The starting design is an 87-residue minibinder that sets its first and fourth helices against a bacterial MarR family transcriptional regulator.

Target sequence: MAQTPRVQIRRIYDDPEDSDGARILVDRLWPRGISKDRAQLTDWCKEVAPSTDLRKWYSHDPARFDEFADRYRTELTSDDEQKAALQKLKSFVAEGPVTLLTATKEPKISEAEVLLRMLTGH

Starting binder sequence: SYIYRLQYRVNIYYRRMVARLRRVLAQGGSPAALFAFYAETAREVGLSDEEAEEFARYVRREAGGRELAAWEVQMLLRRFIKERRRQ

In silico complex, binder last:
Amino acid sequence: MAQTPRVQIRRIYDDPEDSDGARILVDRLWPRGISKDRAQLTDWCKEVAPSTDLRKWYSHDPARFDEFADRYRTELTSDDEQKAALQKLKSFVAEGPVTLLTATKEPKISEAEVLLRMLTGH
Amino acid sequence: SYIYRLQYRVNIYYRRMVARLRRVLAQGGSPAALFAFYAETAREVGLSDEEAEEFARYVRREAGGRELAAWEVQMLLRRFIKERRRQ
Repeated sequence: MAQTPRVQIRRIYDDPEDSDGARILVDRLWPRGISKDRAQLTDWCKEVAPSTDLRKWYSHDPARFDEFADRYRTELTSDDEQKAALQKLKSFVAEGPVTLLTATKEPKISEAEVLLRMLTGH
Repeated sequence: SYIYRLQYRVNIYYRRMVARLRRVLAQGGSPAALFAFYAETAREVGLSDEEAEEFARYVRREAGGRELAAWEVQMLLRRFIKERRRQ
């Protein structure tokens, strides 16, 4: 019975759902226009976000997403701070469902999508 | 604002609840111990003693005899808080 995915992505601006499990914001910067009370976060895992240089280079350009994803995965497996943050995310997944939250308008080409693929083995 | 403060606590106390449930289950997970755990979980986030007992009864009904994972207890607590405050 797989009605609720183990790990899913939602925009932080969507209303929280009871079935969200652990609600973890993965953006480096706090999203505009949303309060802590409204966000209902379990954790703000900003240390997992791409490096500033990688983020600026990518600029959410769909043509660059595949290269972005490769470079981001490399950061997540080599940078000590990002590695520790990824391990924290994995520990939440071991405990129950996780909803990765992001402010991006296009989650399918976001850092959250890369994290989703790594957390679910894809 | 009161609802948001309760839900905030539900979220930030999640890992504490996970640890407590593991201890209760390691000690046998008797129905009485689980009932006390459900009520304590509700009190911890700020519900009254009366509301905590109501929550524990609610969890038993929803579980239907099944042993719940911590995230399911959290989901039910979020729901309980939301539904009671709307009425």

On the binder's helix 1, Tyr4 rests against target Asp37, Gln7 and Asn11 meet target Gln40, and Arg15 and Val18 reach the target helix carrying Glu95. On helix 4, Trp71 covers target Gly96 and Pro97, while Met75, Arg78, Arg79 and Lys82 gather around the target's Asp18 loop.

All structures and binding effects here are computed rather than measured. Each design makes one mutation in the baseline, the best binder so far.

## Design 1: Arg15 to Asn

With Arg15 changed to Asn, the target is predicted to be engaged far worse than by the baseline. Arginine hydrogen-bonds to target Ser91, lies against Phe92 and forms a salt bridge with Glu95. The mutant cannot be placed reliably, but short, neutral asparagine probably lacks both the reach and the charge for this site.

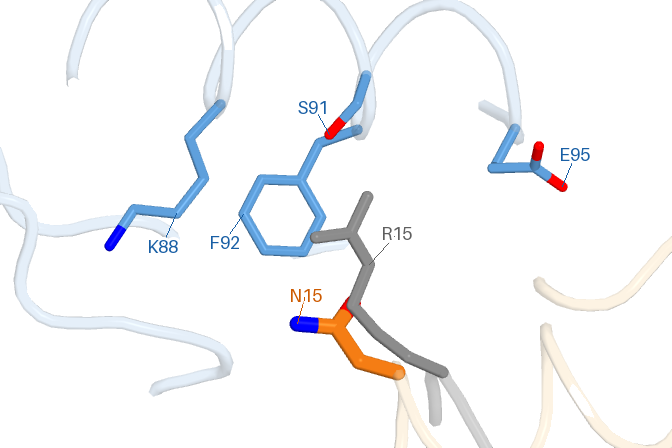
Arg15 to Asn beside target Lys88, Ser91, Phe92 and Glu95, with the old side chain gray, the new one orange and target residues blue. Dashes in these pictures mark polar contacts in a single prediction; some don't hold up in repeat predictions, and the text doesn't count them.

## Design 2: Arg79 to Lys

With Arg79 mutated to Lys, predicted binding holds steady. The salt bridge to target Asp18 becomes a simple contact, suggesting that this particular bridge is dispensable when a positive side chain remains. The baseline keeps Arg79.

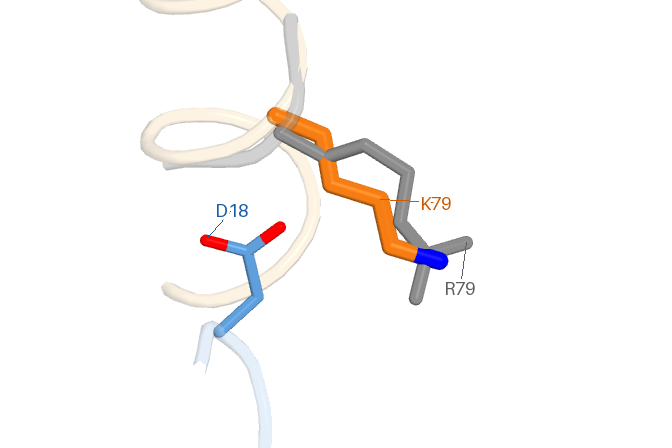
Arg79 to Lys beside target Asp18.

## Design 3: Val18 to Leu

After Val18 becomes Leu, the binder is expected to hold the target more loosely than the baseline does. Valine sits against target Glu95, whereas leucine's placement is uncertain. Both are hydrophobic, so the extra length or different branching may be responsible.

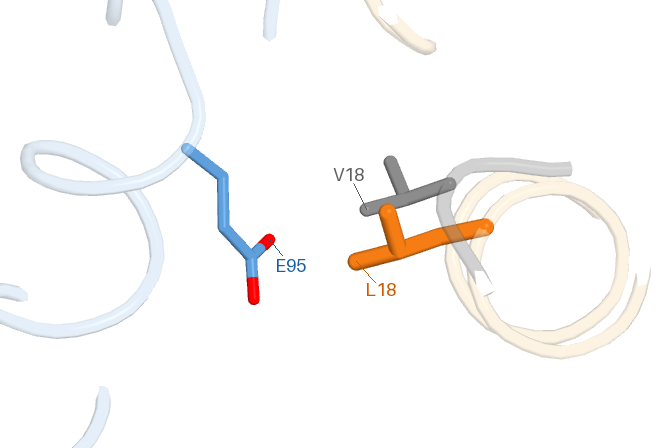
Val18 to Leu beside target Glu95.

## Design 4: Tyr14 to Arg

With Arg in place of Tyr14, modelled engagement is far poorer than the baseline's. This helix 1 tyrosine only grazes target Glu95 and Gly96, and the mutant has no dependable bound structure. Such faint contacts do not explain the loss.

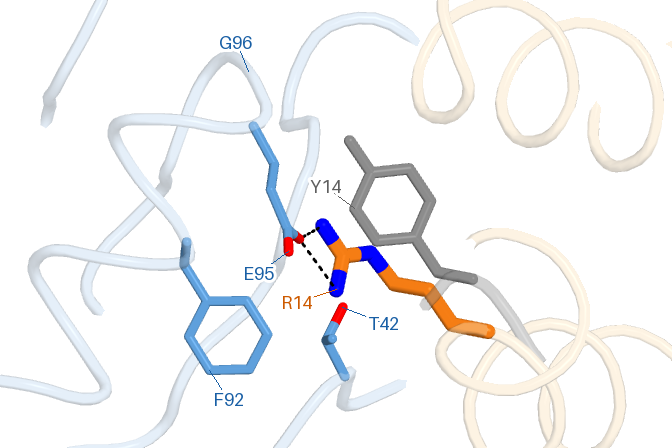
Tyr14 to Arg near target Thr42, Phe92, Glu95 and Gly96.

## Design 5: Met75 to Gln

With Met75 changed to Gln, computed binding weakens sharply. Methionine lies across target Asp18 and Ser19. Glutamine's contacts are unresolved, but its similar length suggests that the loop is better covered by a nonpolar side chain than by an amide.

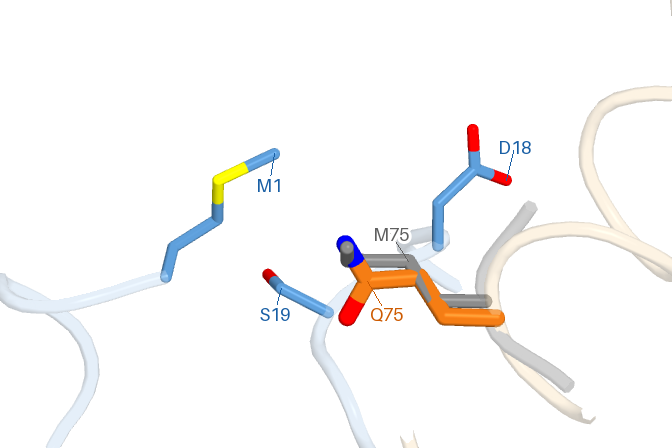
Met75 to Gln near target Met1, Asp18 and Ser19.

## Design 6: Trp71 to Leu

After Trp71 becomes Leu, the predicted hold is much looser than the baseline's. Tryptophan rests on target Gly96 and Pro97, residues that often pair well with a flat aromatic face. Leucine yields no trustworthy arrangement and probably covers too little of this surface.

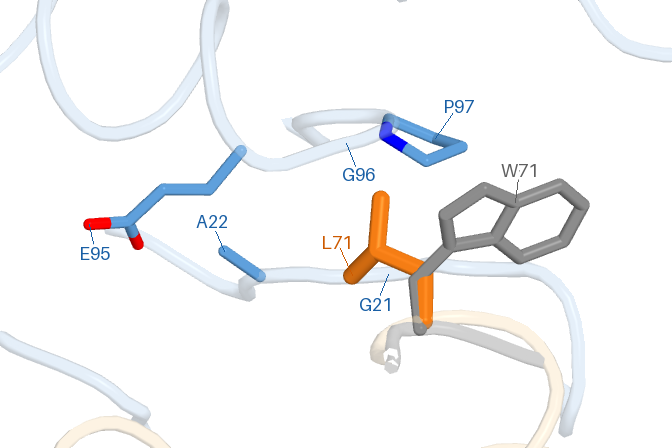
Trp71 to Leu, laid onto the earlier design's pose, near target Gly21, Ala22, Glu95, Gly96 and Pro97.

## Design 7: Gln7 to Arg

With Arg replacing Gln7, the target is predicted to be engaged better than by the baseline. Both side chains lean on target Gln40, so the contacts show no clear cause, though arginine's longer carbon chain may offer more packing surface. Arg7 enters the baseline.

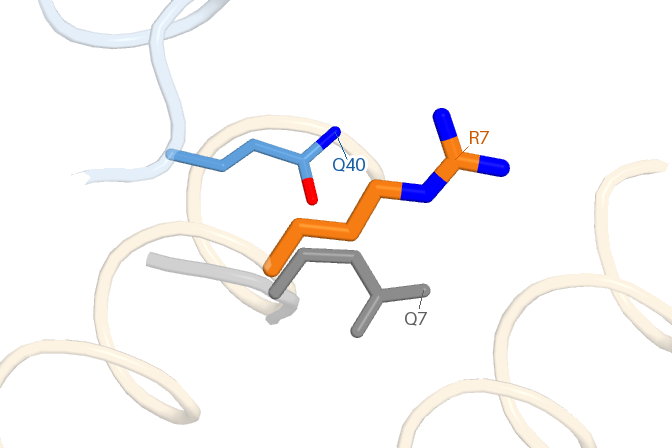
Gln7 to Arg beside target Gln40.

## Design 8: Trp71 to Ile

With Trp71 mutated to Ile, predicted binding falls steeply. No reliable contact replaces the ring's coverage of target Gly96 and Pro97. Taken with the leucine result, this suggests that hydrophobicity alone is insufficient and that size or flatness matters.

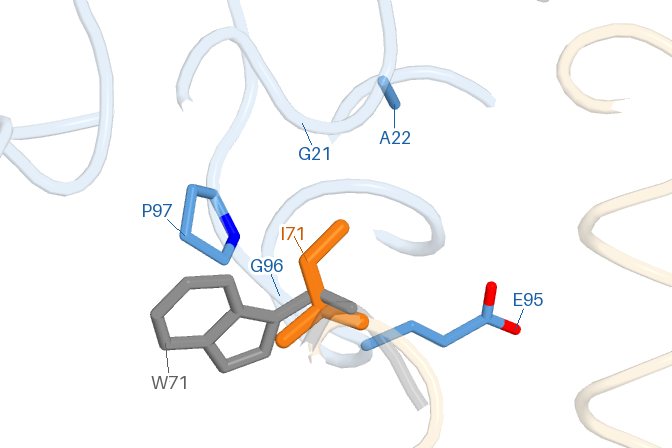
Trp71 to Ile near target Gly21, Ala22, Glu95, Gly96 and Pro97.

## Design 9: Tyr4 to Arg

After Tyr4 becomes Arg, the binder is expected to grip more tightly than the baseline does. In the baseline, tyrosine touches target Asp37 and hydrogen-bonds to target Arg38. Arginine instead forms a salt bridge with Asp37, and this charge pairing plausibly outweighs the lost hydrogen bond. Arg4 is carried forward alongside Arg7.

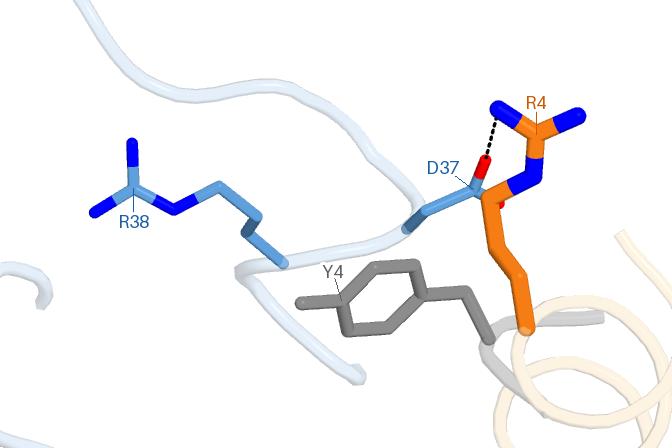
Tyr4 to Arg beside target Asp37 and Arg38.

## Design 10: Tyr14 to Trp

With Trp in place of Tyr14, computed engagement is far worse than the baseline's. Tyrosine now rests against target Thr42, while the mutant cannot be positioned with confidence. An aromatic ring is apparently not enough, perhaps because this one is too bulky or lacks the hydroxyl.

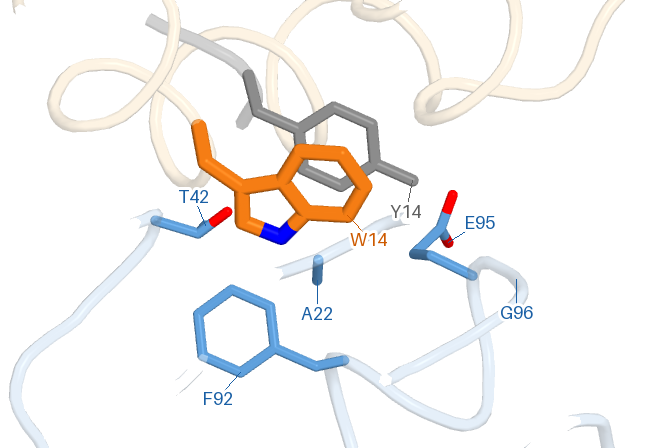
Tyr14 to Trp near target Ala22, Thr42, Phe92, Glu95 and Gly96.

## Design 11: Tyr14 to Asn

With Tyr14 changed to Asn, modelled binding weakens greatly. The new contacts are uncertain, but a small amide probably cannot reproduce tyrosine's fit against target Thr42, even though it can still form hydrogen bonds.

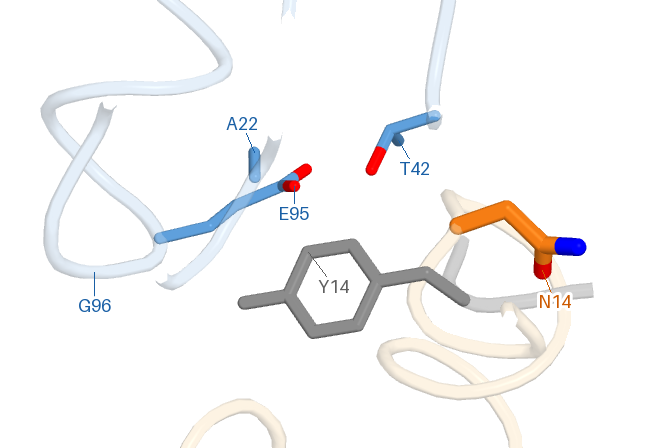
Tyr14 to Asn, laid onto the earlier design's pose, near target Ala22, Thr42, Glu95 and Gly96.

## Design 12: Arg66 to Glu

After Arg66 becomes Glu, the predicted grip is far looser than the baseline's. Arginine sits in a binder loop and merely brushes target Met1, and the mutant's placement is unclear. The contacts leave the result unexplained, although reversing a charge could disturb the binder's own structure or its attraction to an acidic site.

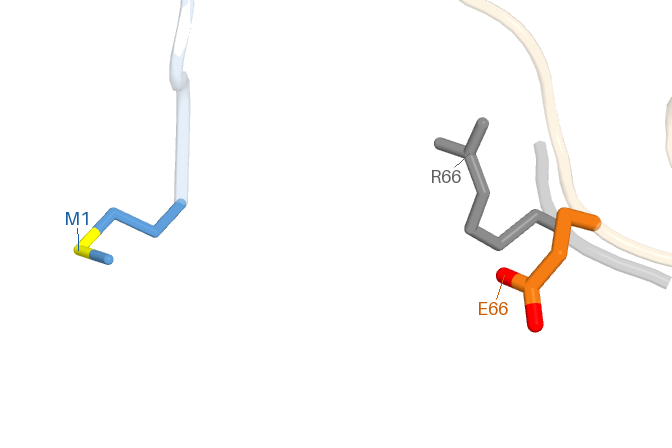
Arg66 to Glu near target Met1.

## Design 13: Asn11 to Phe

With Phe replacing Asn11, the target is expected to be engaged much less well than by the baseline. Asparagine nestles against target Gln40 and Leu41 and hydrogen-bonds to the Gln40 backbone. The mutant gives no dependable complex. Its ring cannot make that bond and may also crowd the loop.

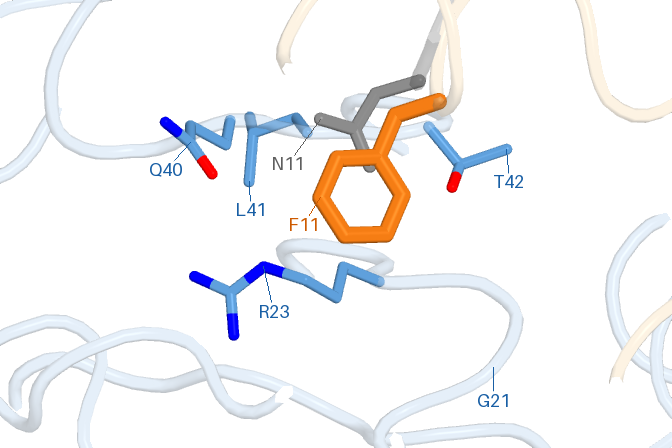
Asn11 to Phe near target Gly21, Arg23, Gln40, Leu41 and Thr42.

## Design 14: Arg7 to Leu

With Arg7 mutated to Leu, predicted binding improves greatly. Leucine lies against target Gln40, as glutamine and arginine do in earlier designs. The order of the three suggests that nonpolar packing matters more here than charge.

Other contacts shift too. Binder Arg4 now touches target Arg38, and binder Tyr8 meets target Lys36 and Asp37. Meanwhile, binder Asn11 leaves target Leu41, and binder Arg78 loses its hydrogen bonds to the backbone of target Asp18 and Gly21. The gain may therefore partly reflect a resettling of the interface. Leu7 enters the baseline.

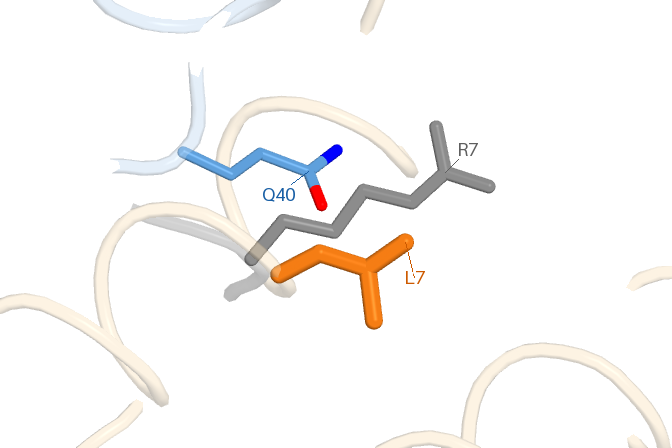
Arg7 to Leu beside target Gln40.

## Design 15: Tyr14 to Glu

After Tyr14 becomes Glu, the modelled hold is much looser than the baseline's. No reliable structure shows what replaces the contact with target Thr42. Repulsion from target Glu95 is possible, but positive and neutral replacements also fare badly, so loss of tyrosine's particular shape is the more general inference.

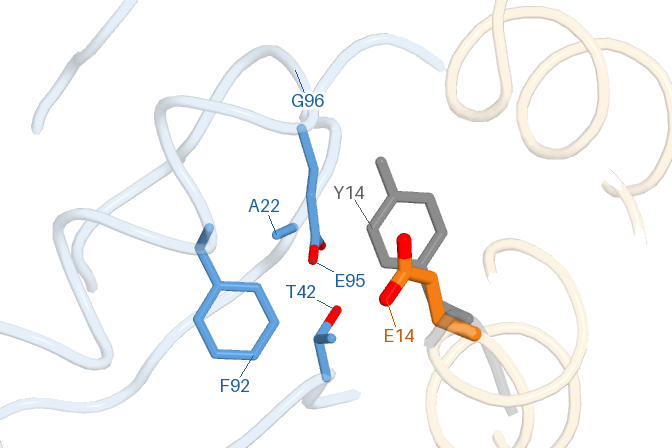
Tyr14 to Glu, laid onto the earlier design's pose, near target Ala22, Thr42, Phe92, Glu95 and Gly96.

## Design 16: Gln74 to Ser

With Ser in place of Gln74, predicted engagement is far worse than the baseline's. Glutamine reaches from helix 4 to hydrogen-bond with the backbone of target Gly21. Serine makes no lasting contact with the target, probably because it is too short. Binder Leu7 also loses touch with target Gln40, suggesting that the effect spreads to helix 1.

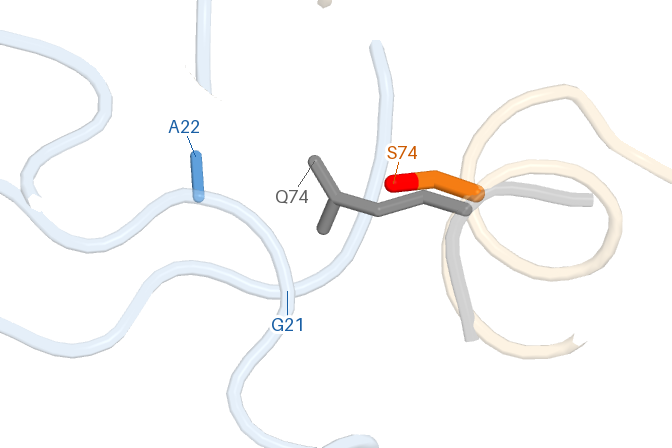
Gln74 to Ser near target Gly21 and Ala22.

## What the target wants from a binder

The best binder is design 14, which differs from the start by Tyr4 to Arg and Gln7 to Leu. It is predicted to bind far better than the starting design, and its interface is modelled with confidence.

Final binder sequence: SYIRRLLYRVNIYYRRMVARLRRVLAQGGSPAALFAFYAETAREVGLSDEEAEEFARYVRREAGGRELAAWEVQMLLRRFIKERRRQ

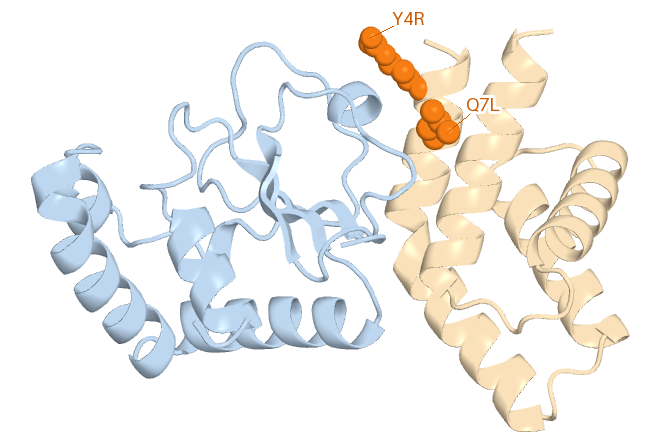
The whole final complex, with the target pale blue, the binder pale orange and the changed side chains, Arg4 and Leu7, as orange spheres.

On helix 1, the predictions favor nonpolar leucine at position 7 against target Gln40, and arginine at position 4 beside target Asp37. Charge pairing may not be the whole reason for Arg4, which in the final complex touches Asp37 without the earlier salt bridge and lies close to the like charge of target Arg38. Farther along, they favor Asn11 for its bond to the target backbone, Tyr14 against target Thr42, and both the long, positive Arg15 and the compact Val18 at target Glu95.

On helix 4, they favor the broad ring of Trp71 over target Pro97, the reach of Gln74 to the backbone of target Gly21, and nonpolar Met75 across target Asp18 and Ser19. Positive side chains at binder positions 78, 79 and 82 surround that aspartate. Of these, only 79 is varied, and lysine serves about as well as arginine.

The predictions argue against smaller aliphatic residues at binder position 71, short side chains at 15 or 74, added bulk at 11 or 18, a polar amide at 75 and charge reversal at 66. They also disfavor every replacement tried for Tyr14, so a residue with little visible contact should not be assumed free to change.